Side chains at the interface of a minibinder and shikimate kinase

How does a small helical protein cover an oily patch while accommodating the polar and charged groups around it? That was the problem posed by this site on bacterial shikimate kinase, where valine, methionine, leucine and phenylalanine lay alongside a glutamate, a serine and an arginine. All the structures and binding effects described here were computed, and none was measured.

The target sequence: MNIVLIGYRASGKTTVGKLLAEKMGIPFRDTDVLVEKNVGMPVKEILALLGWSFFRCREKEVVENIDLRENCVLATGGGVVLDPCNVELLKKMGIVIWLDAPLHDIIERLKDDARSGNTRPQFTCGDIEAETAEVLQRRLPLYREAADFTIDTAGKSALQIAEEITGYWEKREKYH

The starting binder, 63 residues long: SVTLEELIRALKELKDLAAGDPENERAYEDFRKYLIKVFNEGGDRDKLFAELMQLIEKVKAEQ

Here is the predicted structure of the unmutated complex.
Amino acid sequence: MNIVLIGYRASGKTTVGKLLAEKMGIPFRDTDVLVEKNVGMPVKEILALLGWSFFRCREKEVVENIDLRENCVLATGGGVVLDPCNVELLKKMGIVIWLDAPLHDIIERLKDDARSGNTRPQFTCGDIEAETAEVLQRRLPLYREAADFTIDTAGKSALQIAEEITGYWEKREKYH
Amino acid sequence: SVTLEELIRALKELKDLAAGDPENERAYEDFRKYLIKVFNEGGDRDKLFAELMQLIEKVKAEQ
């Protein structure tokens, strides 16, 4: 049984996912990393050169073709839920867990990433808050509909979140 | 068979060759849009690469 993490960018999917995979003794995988391997360049370069529609098609191909013969923790791109076909496949793969991070946590993390120079370009200089709020608000219904289980991340460390997921998983395994 | 990485690397080469020449920049942009459309529709990667290499050679010959 796979564990699939969904949520907006900077919601902690990678950090939580790596800790969770370590605790469970299974591999960690990331759809954005798989796209980067297939295209041969970082996501920000893909977007600058080829655009979002190209990226979304490659993302869909990754979801369609990911090898799940072994259980893993799968972190997904923040927009993977925009395509209903992806959601259908992810729900067939395993348990879909939404990391529901508060807007202010997401914005704080995005500002930290921008200072380190590792983020993709923003549409407008200095208005990261408004762009993030708008995109997140549009995606909330999609995350909610796709998720089998929702983790409220407010005030929790990545380790606490991984422990909460492990607890949910153990209860599910005990009664199935 | 041409890998996706090889195809995109060739596209970057064309972009660099076209830089500074408006006619070649338009040709690059038209090919980029064409490639994205064909590739998103499941098009033939080898055919795209062959077409791209022909355009690269044309631009090189003009220099």

The binder's first helix set L4, E5, I8 and K12 against the target's V39, G40, M41, E45, L49 and L50. Its second helix brought R32, I36, F39 and N40 to the target stretch from L49 to R58. Each variant was made from, and compared with, the current lead, initially this starting binder.

Variant 1. Changing I to F at position 8 left predicted binding about the same. The ring kept isoleucine's contacts with target M41 and L50 and also reached V39 and F54. However, binder K12 lost its salt bridge to target E45, and binder N40 its hydrogen bond to target S53, so gains and losses may have cancelled. The mutation was not kept.

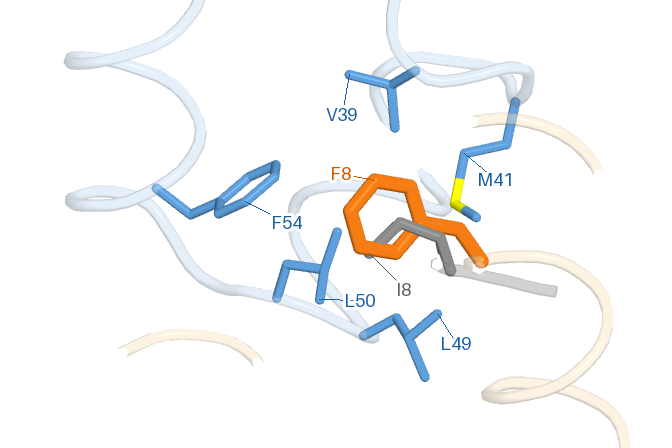
I to F at position 8 near target V39, M41, L50 and F54, with the old side chain gray, the new one orange and target residues blue. Only one of the repeated predictions is pictured each time, with dashes for its possible hydrogen bonds; a bond that most other predictions lack is treated as absent in the text.

Variant 2. L to W at position 4, with N to Y at position 40, was strongly disfavored by the calculation. Leucine had rested on target V39, and asparagine had hydrogen-bonded to target S53 and R58. The variant could not be placed reliably, so crowding by the larger rings was only a possibility.

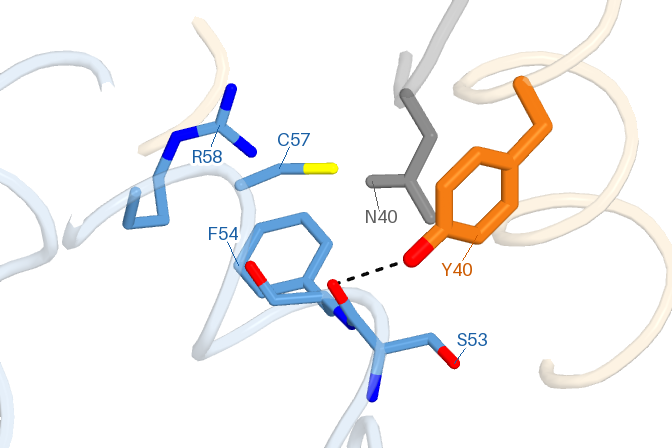
N to Y at position 40, beside target S53, F54, C57 and R58.

Variant 3. With K to E at position 12 and N to D at position 40, predicted affinity fell sharply. The lysine had paired with target E45, which a glutamate might repel, and aspartate lacks asparagine's hydrogen-bond donor. No dependable bound structure emerged to support either explanation.

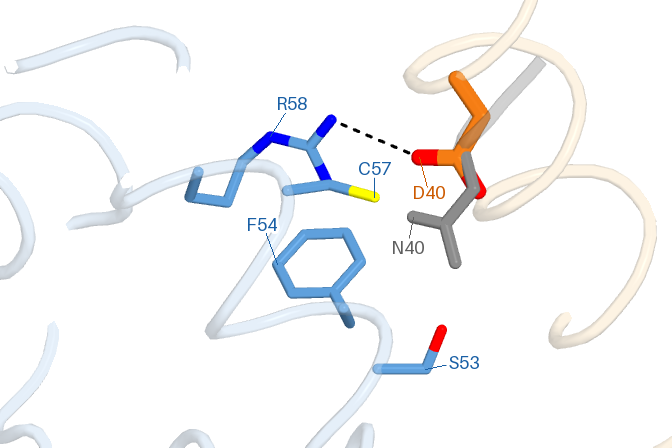
N to D at position 40, with target S53, F54, C57 and R58.

Variant 4. E to P at position 5 was predicted to strengthen binding greatly, and this variant became the current lead. Glutamate had touched target G40, whereas proline lay against both V39 and G40. Its compact, uncharged ring probably suited this spot, where a target helix gave way to a loop. Proline is also often tolerated near the beginning of a helix, where this one sat.

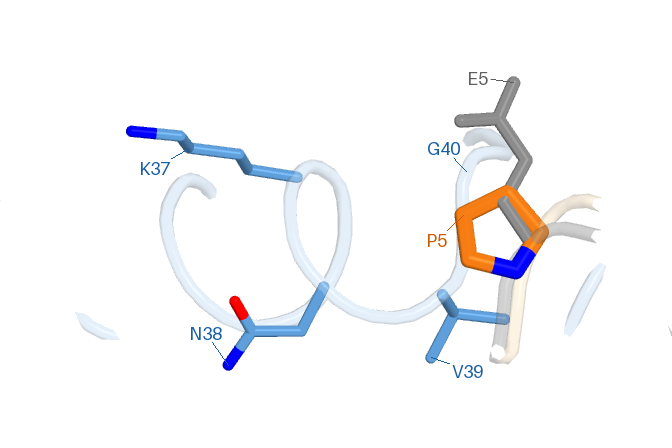
E to P at position 5, facing target K37, N38, V39 and G40.

Variant 5. R to P at position 32 underperformed in silico. Arginine had hydrogen-bonded to the backbone of target L49, while proline only grazed L49 and L50, and several other contacts shifted. Proline cannot donate that bond, and it may also have strained the binder's second helix.

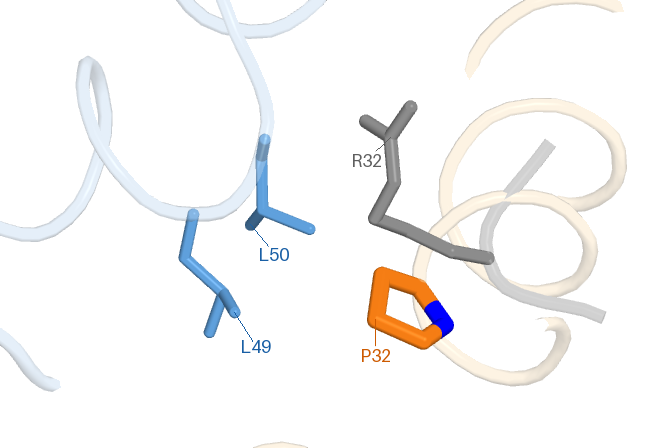
R to P at position 32, next to target L49 and L50.

Variant 6. After K to R at position 12 and Y to N at position 28, predicted binding was much weaker. Arginine exchanged lysine's contact with target L49 for one with M41 and a salt bridge to E45. Tyrosine had brushed target L49, but asparagine found no lasting partner. The salt bridge was evidently insufficient, though neither mutation could be blamed alone.

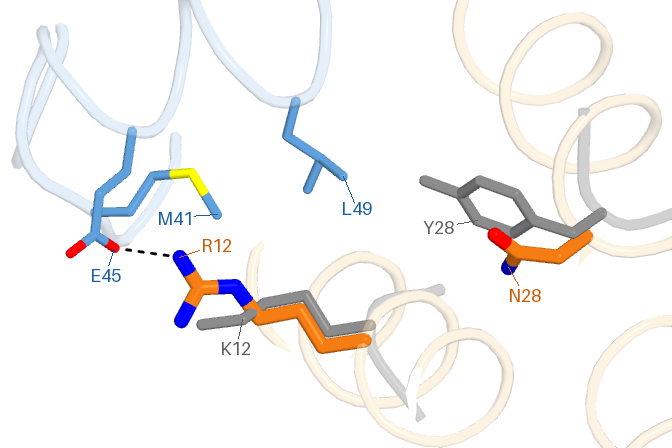
K to R at position 12 and Y to N at position 28, with target M41, E45 and L49.

Variant 7. Pairing L to N at position 4 with N to W at position 40 was predicted to weaken binding severely, and left the bound arrangement uncertain. In the current lead, leucine covered target V39 and F54, and asparagine hydrogen-bonded to target R58. The pair plausibly mismatched both spots, putting an amide against hydrocarbon and a bulky ring at a polar contact.

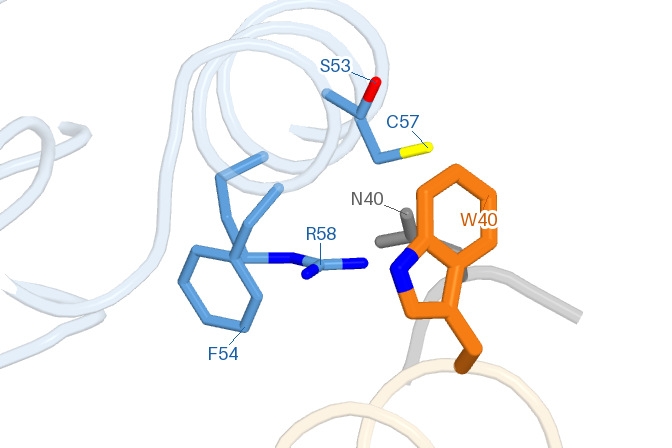
N to W at position 40, near target S53, F54, C57 and R58.

Variant 8. The calculation heavily disfavored P to Y at position 5. Proline had fitted against target V39 and G40, but tyrosine, for all its size, scarcely met them. Shape seemed to matter more here than surface area.

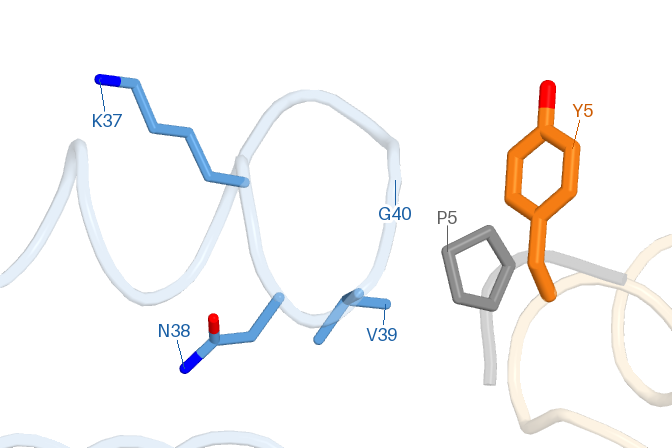
P to Y at position 5, beside target K37, N38, V39 and G40.

Variant 9. L to W at position 4, combined with P to L at position 5, underperformed badly in silico. The original pair had covered target V39, G40 and F54, and their replacements gave no trustworthy model of the complex. Both were hydrophobic, so oiliness alone appeared not to be enough.

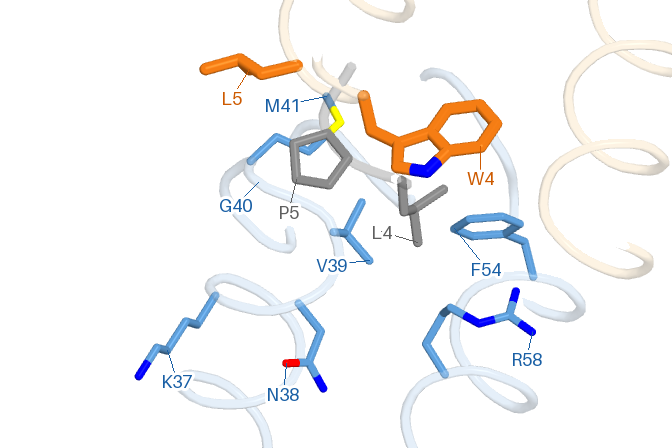
L to W at position 4 and P to L at position 5, near target V39, G40 and F54.

Variant 10. With I to V at position 8 and R to F at position 32, predicted affinity fell steeply. Valine still reached target M41 and L50. Phenylalanine leaned on target L50 but gave up arginine's hydrogen bond to the L49 backbone. That loss was a plausible cause, echoing variant 5, although this pair did not isolate it.

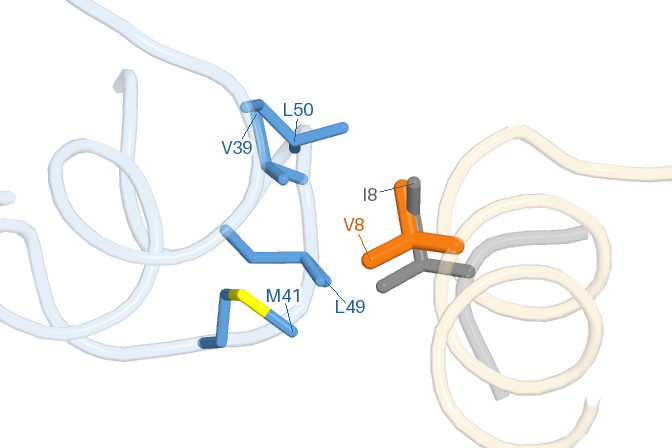
I to V at position 8, among target V39, M41, L49 and L50.

Variant 11. On its own, N to D at position 40 made predicted binding far weaker. Asparagine had touched target C57 and hydrogen-bonded to R58, while aspartate hardly engaged either. One might have expected a salt bridge with that arginine, but none appeared, suggesting that the neutral amide fitted better than a charge of similar size.

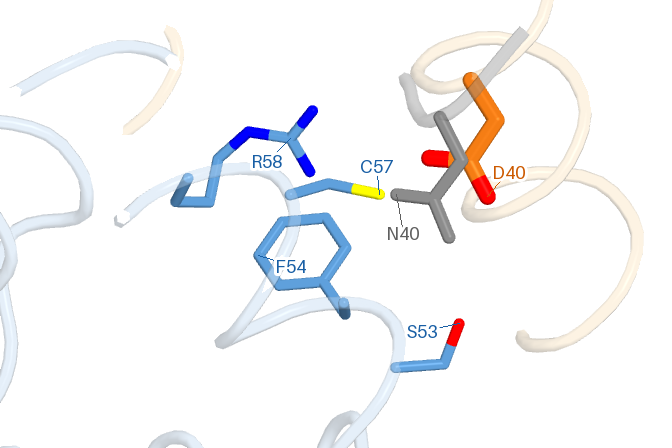
N to D at position 40, facing target S53, F54, C57 and R58.

Variant 12. I to F at position 36 was strongly disfavored by the calculation. Isoleucine had sat on target L50 and F54, whereas the ring lay over S53, F54 and C57. Hydrogen bonds from binder R32 to target L49 and from the binder's F39 backbone to target R58 disappeared, so the extra bulk may have displaced its neighbors.

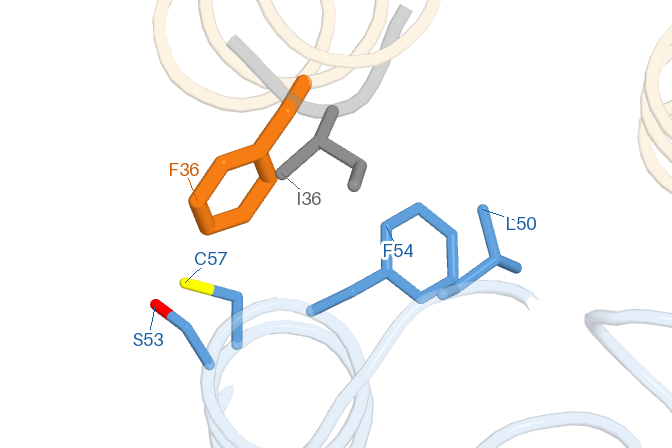
I to F at position 36, with target L50, S53, F54 and C57.

Variant 13. For N to G at position 40, predicted affinity fell. Without a side chain, the position lost its hold on target C57 and R58, and binder L4 and I36 both slipped off target F54. The penalty was smaller than with aspartate, perhaps because a gap cost less than a poorly paired charge.

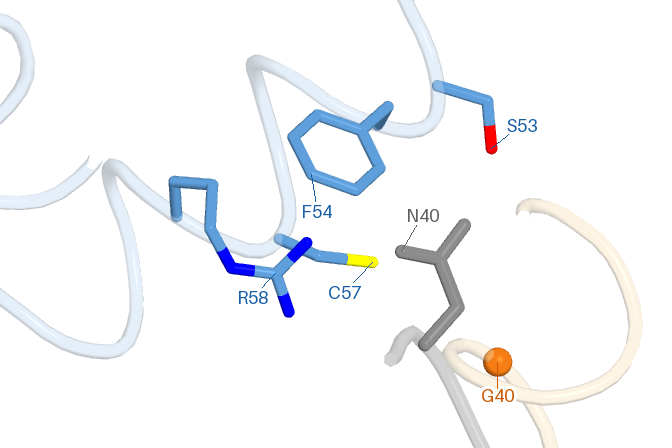
N to G at position 40, beside target S53, F54, C57 and R58.

Variant 14. L to M at position 4, with I to L at position 8, left predicted affinity essentially unchanged, and the current lead stayed. Methionine kept the contact with target V39 and traded F54 for R58, while leucine met target M41 and L50 as isoleucine had. Hydrophobic replacements of similar size seemed acceptable here.

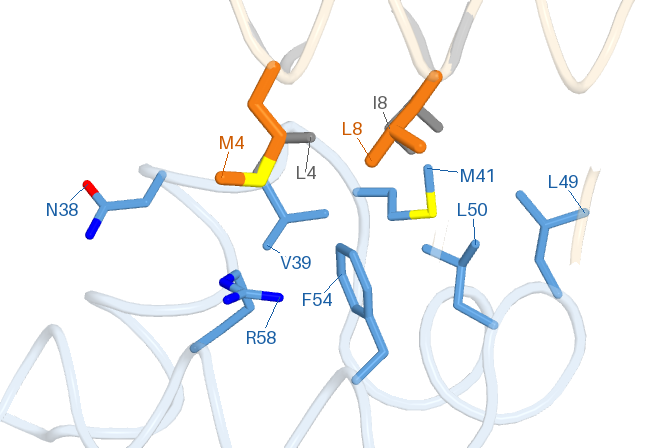
L to M at position 4 and I to L at position 8, near target V39, M41, L50, F54 and R58.

Variant 15. Together, I to Y at position 8 and K to F at position 12 were predicted to weaken binding greatly. The old residues had contacted target M41, L50 and L49. With no reliable placement for the variant, contacts could not explain the loss.

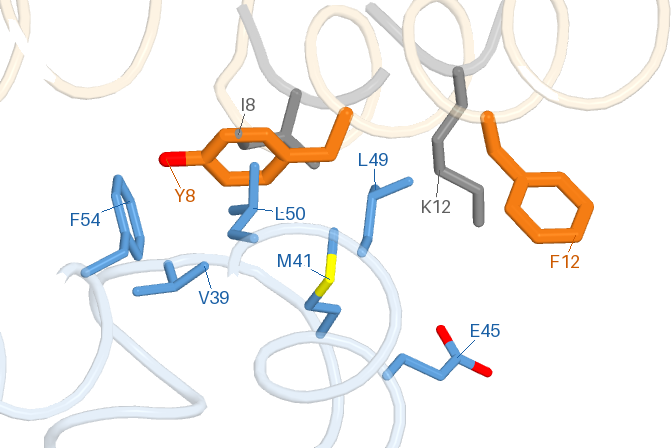
I to Y at position 8 and K to F at position 12, with target M41, E45, L49 and L50.

Variant 16. I to V at position 8, with F to I at position 39, outperformed in silico, and both mutations joined the current lead. Valine retained target M41 and L50. Isoleucine stayed on target F54, though the backbone hydrogen bond to target R58 was lost, as was binder K12's contact with target L49. These contacts did not explain the gain, and neither mutation was tested alone.

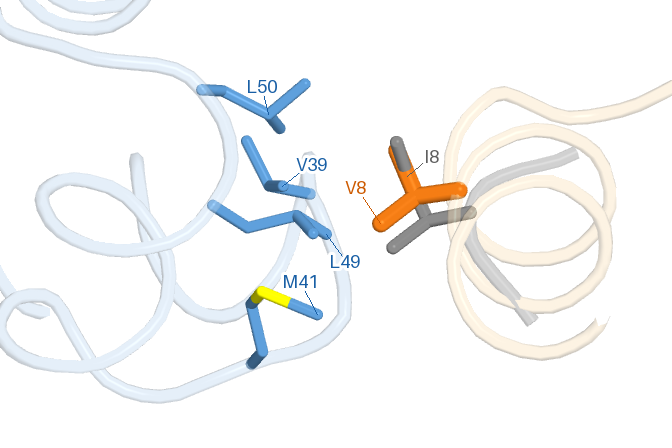
I to V at position 8, facing target V39, M41, L49 and L50.

Variant 17. L to V at position 11 was neither favored nor disfavored by the calculation, and leucine was retained. Both side chains reached target L49 from the first helix, so the shorter one apparently did the same job.

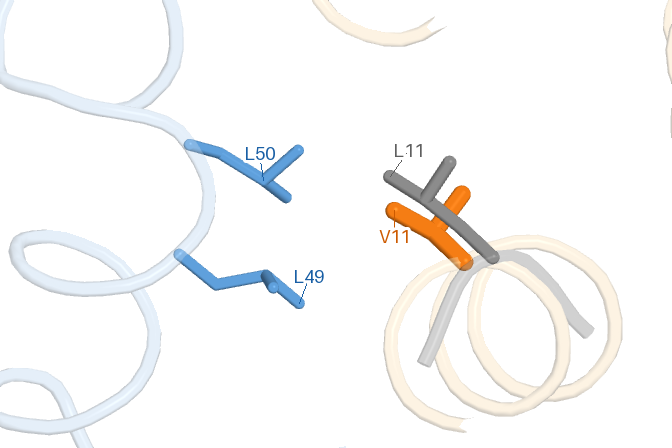
L to V at position 11, next to target L49 and L50.

The best design overall was variant 16, with far stronger predicted binding than the start. It carried E to P at position 5, I to V at position 8 and F to I at position 39.

Its sequence: SVTLPELVRALKELKDLAAGDPENERAYEDFRKYLIKVINEGGDRDKLFAELMQLIEKVKAEQ

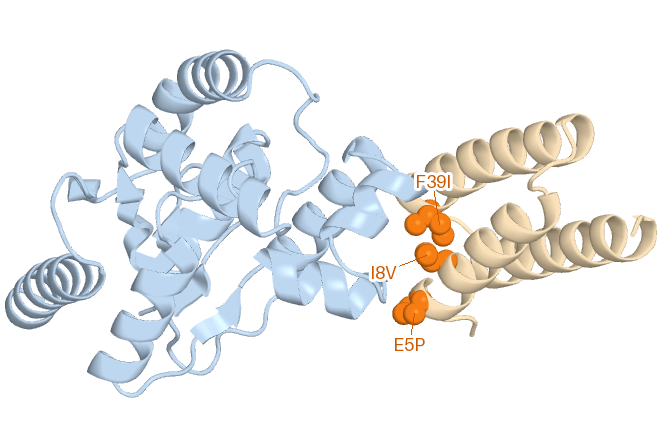
The final complex, with the target pale blue, the binder pale orange and side chains that differ from the start as orange spheres.

What, then, did this target want? On the binder's first helix, the predictions favored proline at position 5 against target N38, V39 and G40, with modest hydrophobic side chains nearby: L4 on target V39 and F54, V8 on target M41 and L50, and leucine or valine at position 11 on target L49. On the second helix, they favored a design with branched I36 and I39 over target F54, flanked by two polar contacts. Binder R32 hydrogen-bonded to the target's L49 backbone, and the neutral amide of binder N40 to target S53 and R58.

The predictions argued against aspartate or glycine at binder position 40, proline at 32, tyrosine at 5 and phenylalanine at 36. Every variant that introduced an aromatic ring had much weaker predicted binding, except for phenylalanine at position 8, which made little difference. Overall, they favored compact hydrophobic side chains on the oily patch, with the hydrogen bonds at its edges preserved.